Scientist: Our target is a PilT domain protein from Pseudomonadota. What is its binding site like?

Colleague: It spans helices and loops, mixing hydrophobic patches with exposed backbone, glutamates and glutamines. The structures and outcomes we discuss are all computed predictions, plausible but unverified by measurement.

Scientist: The target sequence is: MERMMRLLLDTCIVYDWLMGRIEPLWLIEKIQQEGAFVSAVSIWEMAIKNGLGKLPLPTPAFAEEIQAQGFQWLNMTPFHAQAIQQLAPHHKDPFDRLLIAQALCESLRIVTYDKTFQIYTEDVLFIEK

The starting design, a 63-residue minibinder with two helices at the interface, is: SEEERKRRRATAVAKRKEAQKVMRRTAALYISGKTTENSPLFKELLREYRRLVRESKALLAML

Predicted structure:
């Protein structure tokens, strides 16, 4: 049932939340009221990009700031990793592919700015940026 | 009443938007190197951010 389906934030949504850049008021309300998962994969992606100088972060302890918001962590499991084999090669970003696999495995709705996620799952909350 | 719930929701959203402004300032100072995570100013800004978020969440929980 969709009403019981929890949210999984894609990395760009997590980043904008952390940086104070979420614009739609209804999205702010929905996330604060319903809660959401943040994947360890998104933290890994943000840490890699920050280390390459490609993604500025507001604090070195950004995982702690995300946790302080009350999000639930979604760890990666071997079954999440294995499930990427079943994803058609429409989307090539390995981080996004793993998030999609996690969402399918855990029956989560992905909040994202990227319409291409809809190729893989009906359970997408698409956000226009 | 429905009007009271609308007012609480509006206040909660306003507090979250204020929190976003505080975080944007905090991020700008840290990223530019004007503060570090050990700076009293940085710590104060994070405390203010967390307070605003907490108050917003508390108001939404009353709905």
């Amino acid at each position: 049932m969709e009403r019981m389906m929890r949210l999984l934030l894609d990395t760009c949504i997590v980043y904008d939340w952390l940086m104070g850049r979420i614009e739609p008021l209804w999205l702010i309300e929905k996330i604060q009221q319903e809660g959401a998962f943040v994947s360890a994969v998104s933290i890994w992606e943000m840490a890699i990009k920050n280390g390459l100088g490609k993604l500025p972060l507001p604090t070195p302890a950004f995982a702690e700031e995300i946790q302080a918001q009350g999000f639930q962590w979604l760890n990666m499991t071997p079954f999440h990793a294995q499930a990427i084999q079943q994803l058609a090669p429409h989307h090539k970003d390995p981080f996004d592919r793993l998030l999609i696999a996690q969402a399918l495995c855990e029956s989560l709705r992905i909040v994202t700015y990227d319409k291409t996620f809809q190729i893989y799952t009906e359970d997408v909350l698409f956000i226009e940026k | 009443s429905e009007e009271e719930r609308k007012r609480r929701r509006a206040t909660a959203v306003a507090k979250r938007k204020e929190a976003q402004k505080v975080m944007r300032r905090t991020a700008a100072l840290y990223i530019s190197g004007k503060t570090t995570e050990n700076s009293p100013l940085f710590k104060e800004l994070l405390r203010e951010y967390r307070r605003l978020v907490r108050e917003s969440k508390a108001l939404l929980a009353m709905l």

The first trial changes binder Val13 to Asn and Arg16 to Glu. Val13 touches target Leu25, and Arg16 touches target Trp17, Ile28 and Gln32. How is recognition affected?

Colleague: It is predicted to suffer, so neither edit stays. Asn13 only grazes the target, while Glu16 hydrogen-bonds to Gln32 but loses Trp17. Poorer hydrophobic packing may be responsible, though the edits can't be separated.

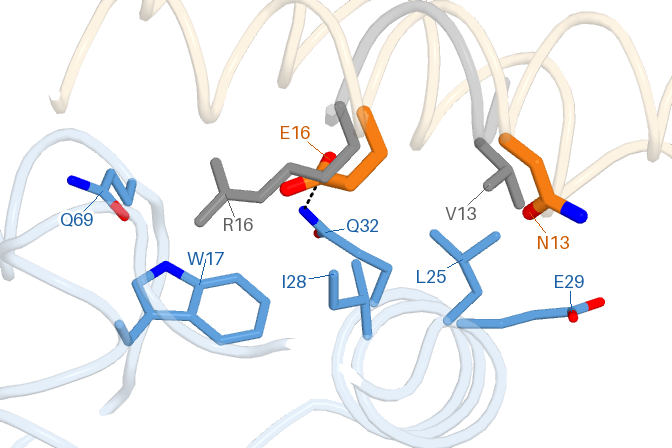
Val13 to Asn and Arg16 to Glu, with old side chains gray, new ones orange, and target residues including Trp17, Leu25 and Ile28 blue. Each close-up shows one of several predicted models, with close polar atoms joined by dashes; the discussion ignores those that don't recur across predictions.

Scientist: Binder Leu46 rests against target Glu65. Would Leu46 to Ile outcompete the starting design?

Colleague: Plausibly not; they look evenly matched in the predictions. The similarly sized isoleucine makes the same contact, and Leu46 stays.

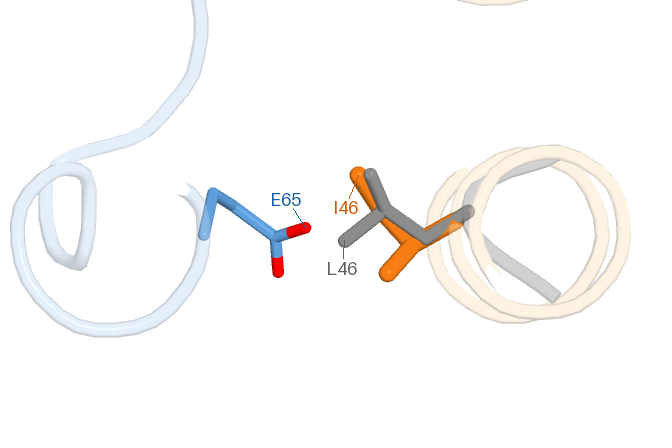
Leu46 to Ile beside target Glu65.

Scientist: Binder Val53 just brushes target Gln69. Can Val53 to Gln out-bind the starting design?

Colleague: No, it is predicted to fall short. The glutamine can't be placed reliably, so the cause is unclear.

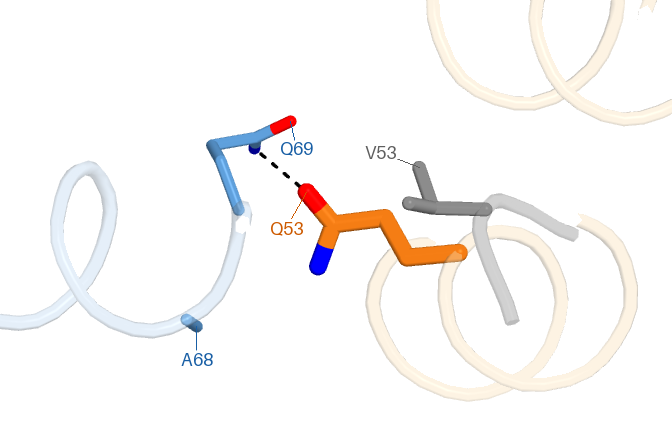
Val53 to Gln near target Ala68 and Gln69.

Scientist: What does Val53 to Trp, at that same light contact, do for recognition?

Colleague: Predicted recognition improves, making this the best design so far. Trp53 lies against target Trp17, Ile28 and Gln69 and hydrogen-bonds to Gln69. Its large ring probably fills space that valine leaves empty.

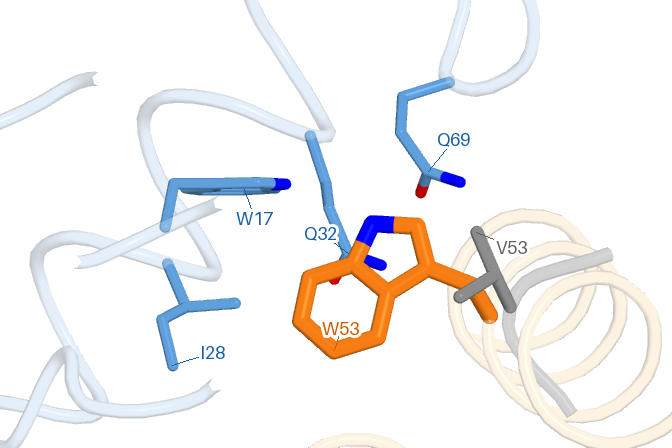
Val53 to Trp among target Trp17, Ile28, Gln32 and Gln69.

Scientist: The next trial pairs Trp53 to Phe with Tyr30 to Phe. Binder Tyr30 covers target Pro58, Thr59 and Pro60. Would that outcompete the best design so far?

Colleague: No, it is expected to lose heavily. Neither new ring has a dependable position. Both edits remove hydrogen-bonding groups, but I can't assign the loss to either.

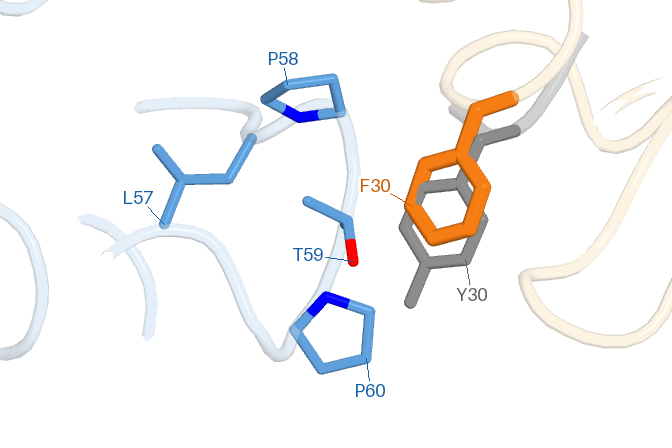
Tyr30 to Phe beside target Pro58, Thr59 and Pro60.

Scientist: Binder Ile31 sits against the target loop at Pro56 and Leu57. Can Ile31 to Asn out-bind the best design so far?

Colleague: No, it falls far short in the predictions. Asparagine hydrogen-bonds to the Leu57 backbone, apparently a poor exchange for hydrophobic packing.

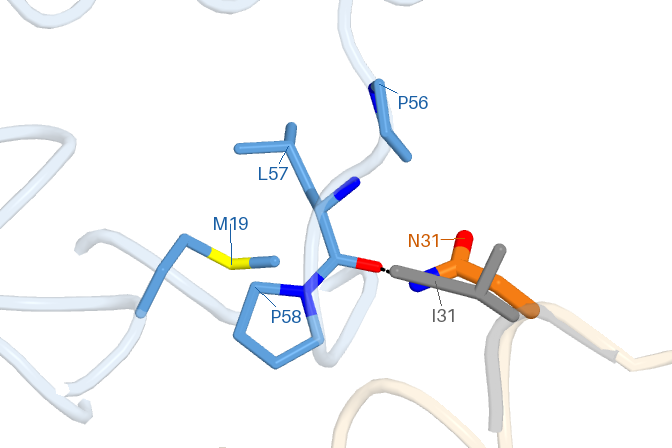
Ile31 to Asn near target Met19, Pro56 and Leu57.

Scientist: Binder Trp53 spans target Trp17, Ile28 and Gln69. How does Trp53 to Ile affect recognition?

Colleague: Modelled recognition suffers. Isoleucine reaches only Gln69, suggesting that this position needs size as well as hydrophobicity. Trp53 stays.

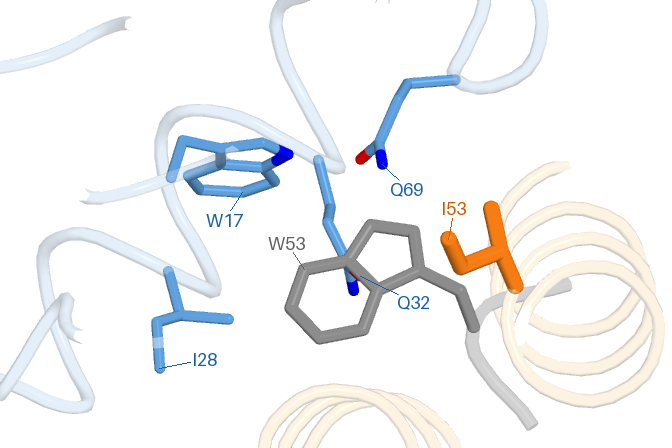
Trp53 to Ile with target Trp17, Ile28 and Gln69.

Scientist: Binder Val13 now only skims target Leu25. Would Val13 to Trp outcompete the best design so far?

Colleague: No, it is predicted to lose by a wide margin. Trp13 does pack against Leu25, but binder Trp53 loses its hold on target Gln69. The added bulk may disturb the fit nearby.

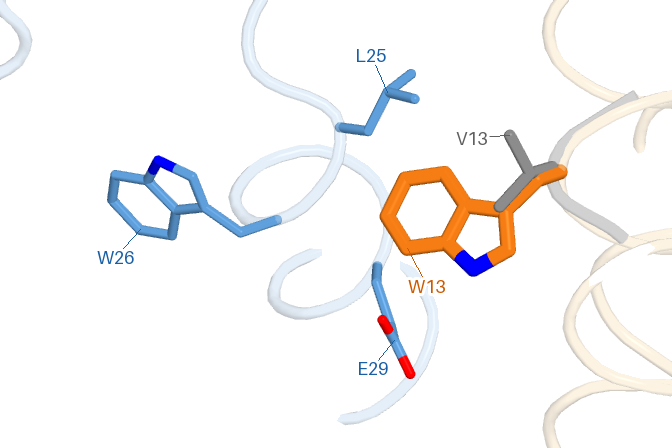
Val13 to Trp near target Leu25, Trp26 and Glu29.

Scientist: Binder Phe42 leans on target Thr59. Can Phe42 to Val bind more tightly?

Colleague: No, its computed binding is far weaker. Valine may be too short to reach Thr59, although its placement is uncertain.

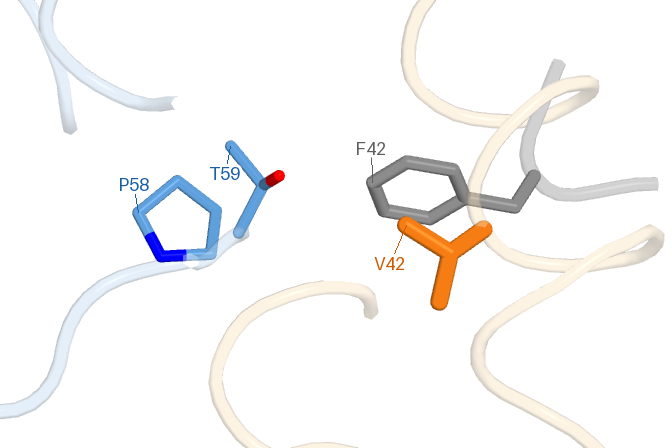
Phe42 to Val beside target Pro58 and Thr59.

Scientist: Back at binder Ile31, against target Pro56 and Leu57, how does Ile31 to Met change recognition?

Colleague: It is predicted to suffer badly, with no reliable position for methionine. Since asparagine also loses, I suspect this spot favors isoleucine's compact, branched, nonpolar shape.

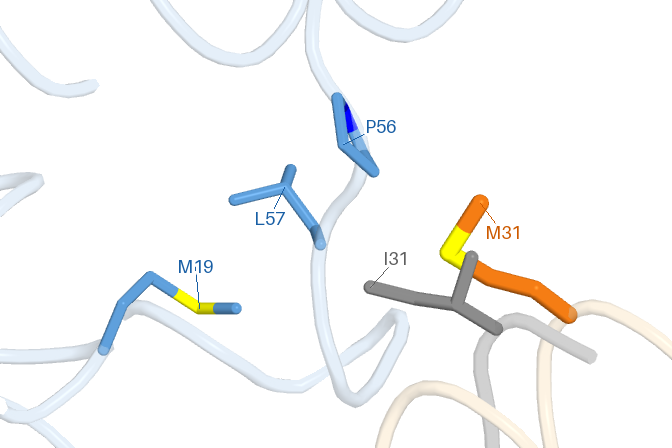
Ile31 to Met near target Met19, Pro56 and Leu57.

Scientist: Binder Leu60 lies along target Glu29 and Gln32. Would Leu60 to Lys outcompete the best design so far?

Colleague: No, a large loss is predicted. Lysine forms a salt bridge with Glu29 and touches target Gln33, while binder Arg16 loses its packing on Glu29. An exposed charge pair may not repay the loss of leucine's nonpolar surface.

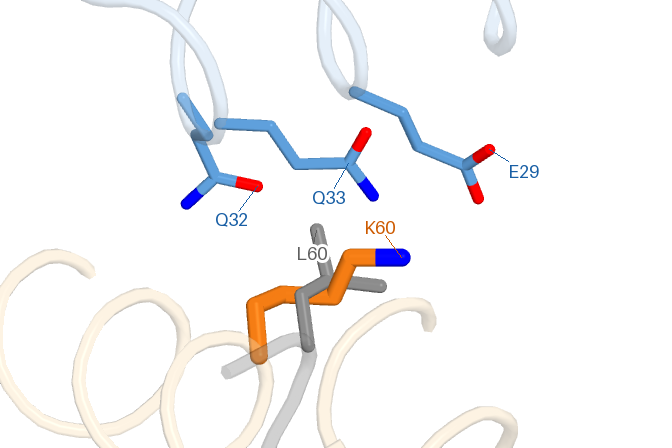
Leu60 to Lys with target Glu29, Gln32 and Gln33.

Scientist: Binder Met23 touches target Met19, Gly20, Pro58 and Glu65. Can Met23 to Gln out-bind the best design so far?

Colleague: Yes, it is predicted to, and the edit carries forward. Glutamine keeps the Gly20 contact and hydrogen-bonds to the backbone of target Trp17. Satisfying that backbone group seems worth more than methionine's broader packing.

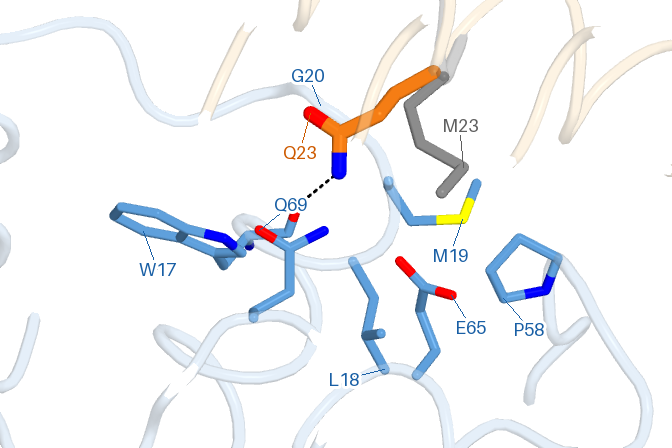
Met23 to Gln among target Trp17, Met19, Gly20 and Pro58.

Scientist: Binder Arg16 now contacts target Leu25 and Ile28 and forms a salt bridge with target Glu29. What does Arg16 to Ile do for recognition?

Colleague: Predicted recognition improves, so this edit stays too. Isoleucine gives up the salt bridge and rests on Ile28, while binder Lys17 picks up Leu25. A compact hydrophobic side chain probably suits this patch better than a long, charged one.

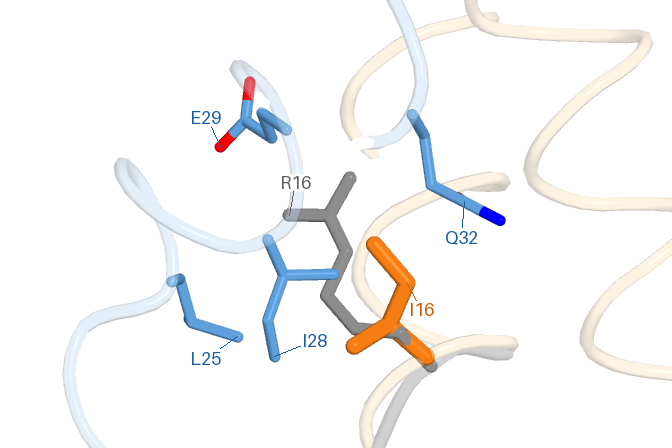
Arg16 to Ile near target Leu25, Ile28 and Glu29.

Scientist: Glu37, in the binder's loop, touches target Pro60. Would Glu37 to Pro outcompete the best design so far?

Colleague: Plausibly not; they are modelled as evenly matched. Proline preserves the contact, suggesting the charge isn't essential. Glu37 stays.

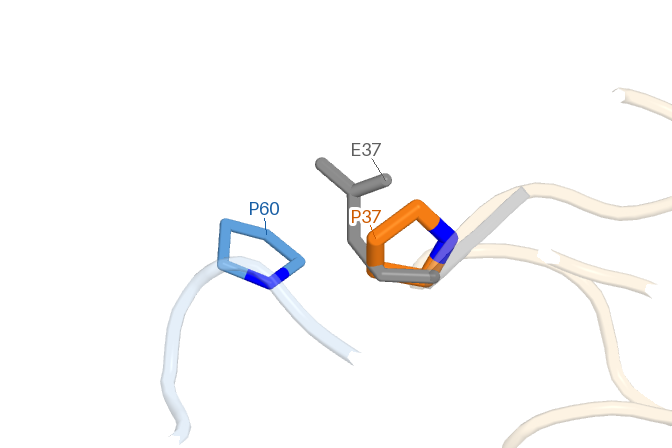
Glu37 to Pro beside target Pro60.

Scientist: Binder Phe42 still rests on target Thr59. Can Phe42 to His out-bind the best design so far?

Colleague: No, a tie is predicted, so the design is unchanged. Histidine keeps a ring on Thr59 and adds a hydrogen bond to it, perhaps offset by packing lost elsewhere.

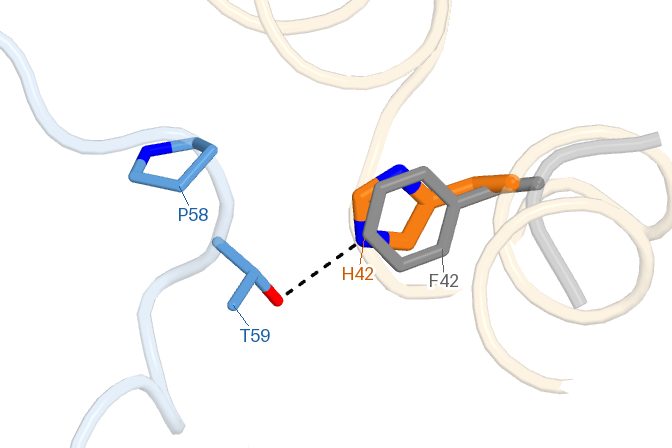
Phe42 to His beside target Pro58 and Thr59.

Scientist: Binder Lys57 lies against target Gln32. How does Lys57 to Arg affect recognition?

Colleague: It looks essentially the same in the predictions. Arginine keeps the positive charge and trades that contact for a hydrogen bond to the backbone of target Gln69, apparently an even exchange. Lys57 stays.

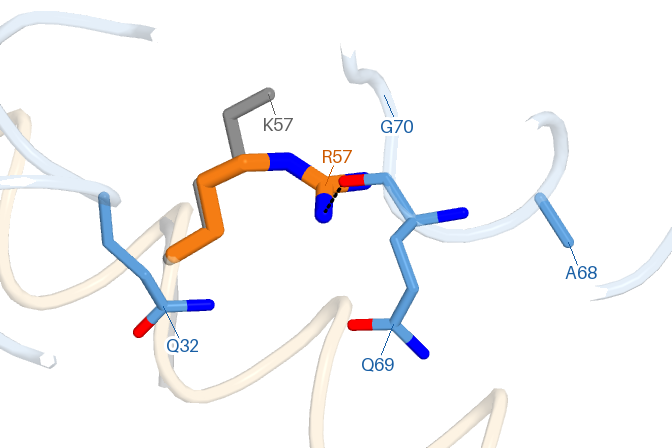
Lys57 to Arg near target Gln32 and Gln69.

Scientist: Would Glu37 to His together with Lys57 to Glu outcompete the best design so far? The old residues touch target Pro60 and Gln32, respectively.

Colleague: No, the pair is expected to lose badly. Both contacts persist, although binder Tyr49 loses a hydrogen bond to target Glu65. A negative charge at binder position 57 could be unwelcome at this acidic site, but the trial isolates neither edit.

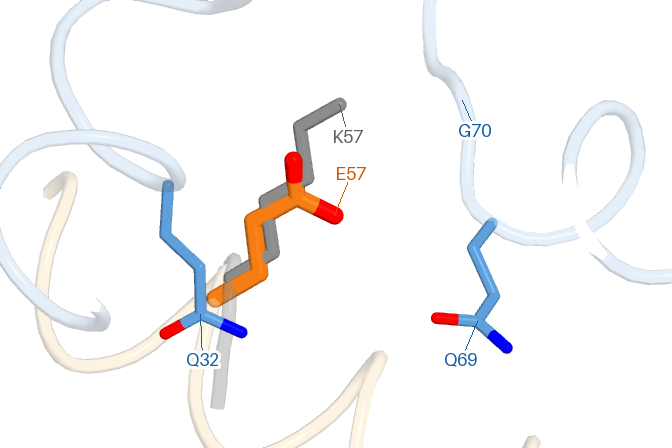
Lys57 to Glu near target Gln32, Gln69 and Gly70.

Scientist: Now take Phe42 to His with Tyr49 to Ala. Binder Phe42 touches target Thr59, and Tyr49 hydrogen-bonds to target Glu65. Can this variant out-bind the best design so far?

Colleague: Yes, it is predicted to, and both edits are kept. His42 packs against and hydrogen-bonds to Thr59, while Ala49 hardly reaches target Gln69. Binder Gln23 gains a hydrogen bond to Gln69, and binder Arg50 settles against Glu65. Since His42 alone ties, the gain points to Ala49, at least in this pairing. Removing the tyrosine ring may give its neighbours room.

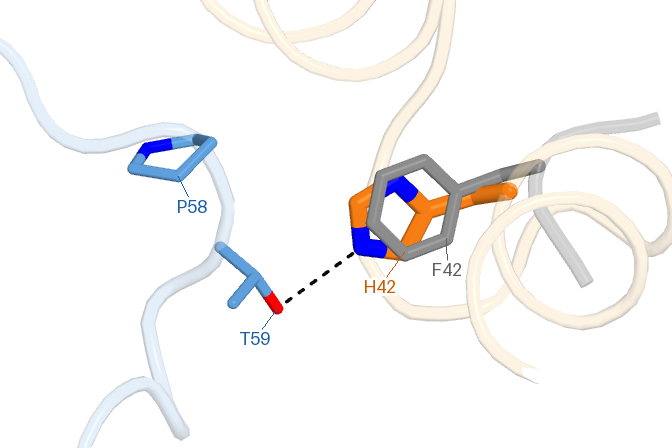
Phe42 to His with target Pro58 and Thr59.

Scientist: Binder Arg9 forms a salt bridge with target Glu29, and His42 holds target Thr59. What do Arg9 to Lys and His42 to Gln together do for recognition?

Colleague: Predicted recognition is essentially unchanged, and neither is kept. Lysine preserves the salt bridge, and glutamine hydrogen-bonds to the backbone of target Pro58 instead, plausibly a comparable arrangement.

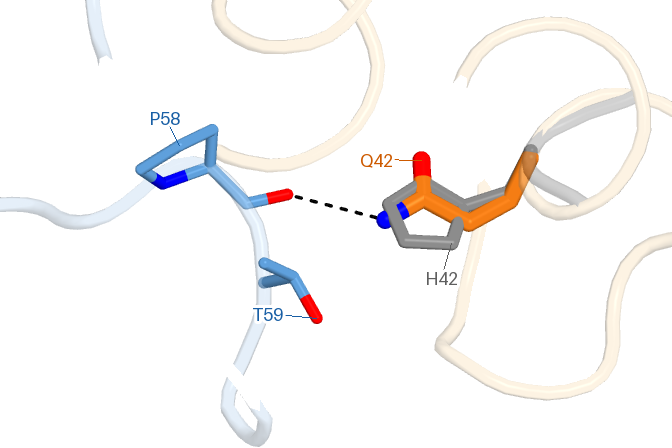
His42 to Gln beside target Pro58 and Thr59.

Scientist: Which design is best overall?

Colleague: The one combining Arg16 to Ile, Met23 to Gln, Phe42 to His, Tyr49 to Ala and Val53 to Trp. It is predicted to bind far better than the start, with a confidently modelled interface.

Its sequence is: SEEERKRRRATAVAKIKEAQKVQRRTAALYISGKTTENSPLHKELLREARRLWRESKALLAML

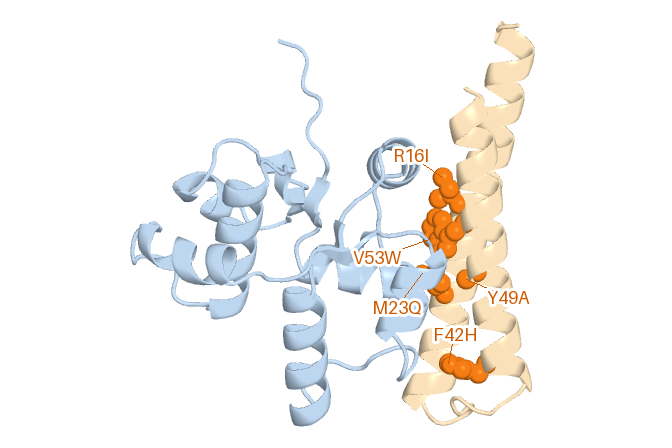
The final complex, with the target pale blue, the binder pale orange and side chains that differ from the start as orange spheres.

Scientist: So what does this target want from a binder?

Colleague: The predictions favor hydrophobic cover for target Trp17 and Ile28, with a large tryptophan at binder position 53 and a compact isoleucine at 16. They favor glutamine at 23 to hydrogen-bond to the target backbone, as binder Gln20 and Arg24 also do, and a small residue at 49, at least alongside His42. Along the target loop from Pro56 to Pro60, the best design keeps binder Ile31 and Tyr30, with a ring or a hydrogen-bonding side chain of similar reach at 42. Binder Arg9 and Arg50 pair with target Glu29 and Glu65.

In the binder, the predictions argue against shrinking Trp53, replacing Ile31, or placing valine at 42, tryptophan at 13 or lysine at 60. More tentatively, they disfavor negative charge at 16 or 57. A new hydrogen bond or salt bridge has to be weighed against the packing it displaces.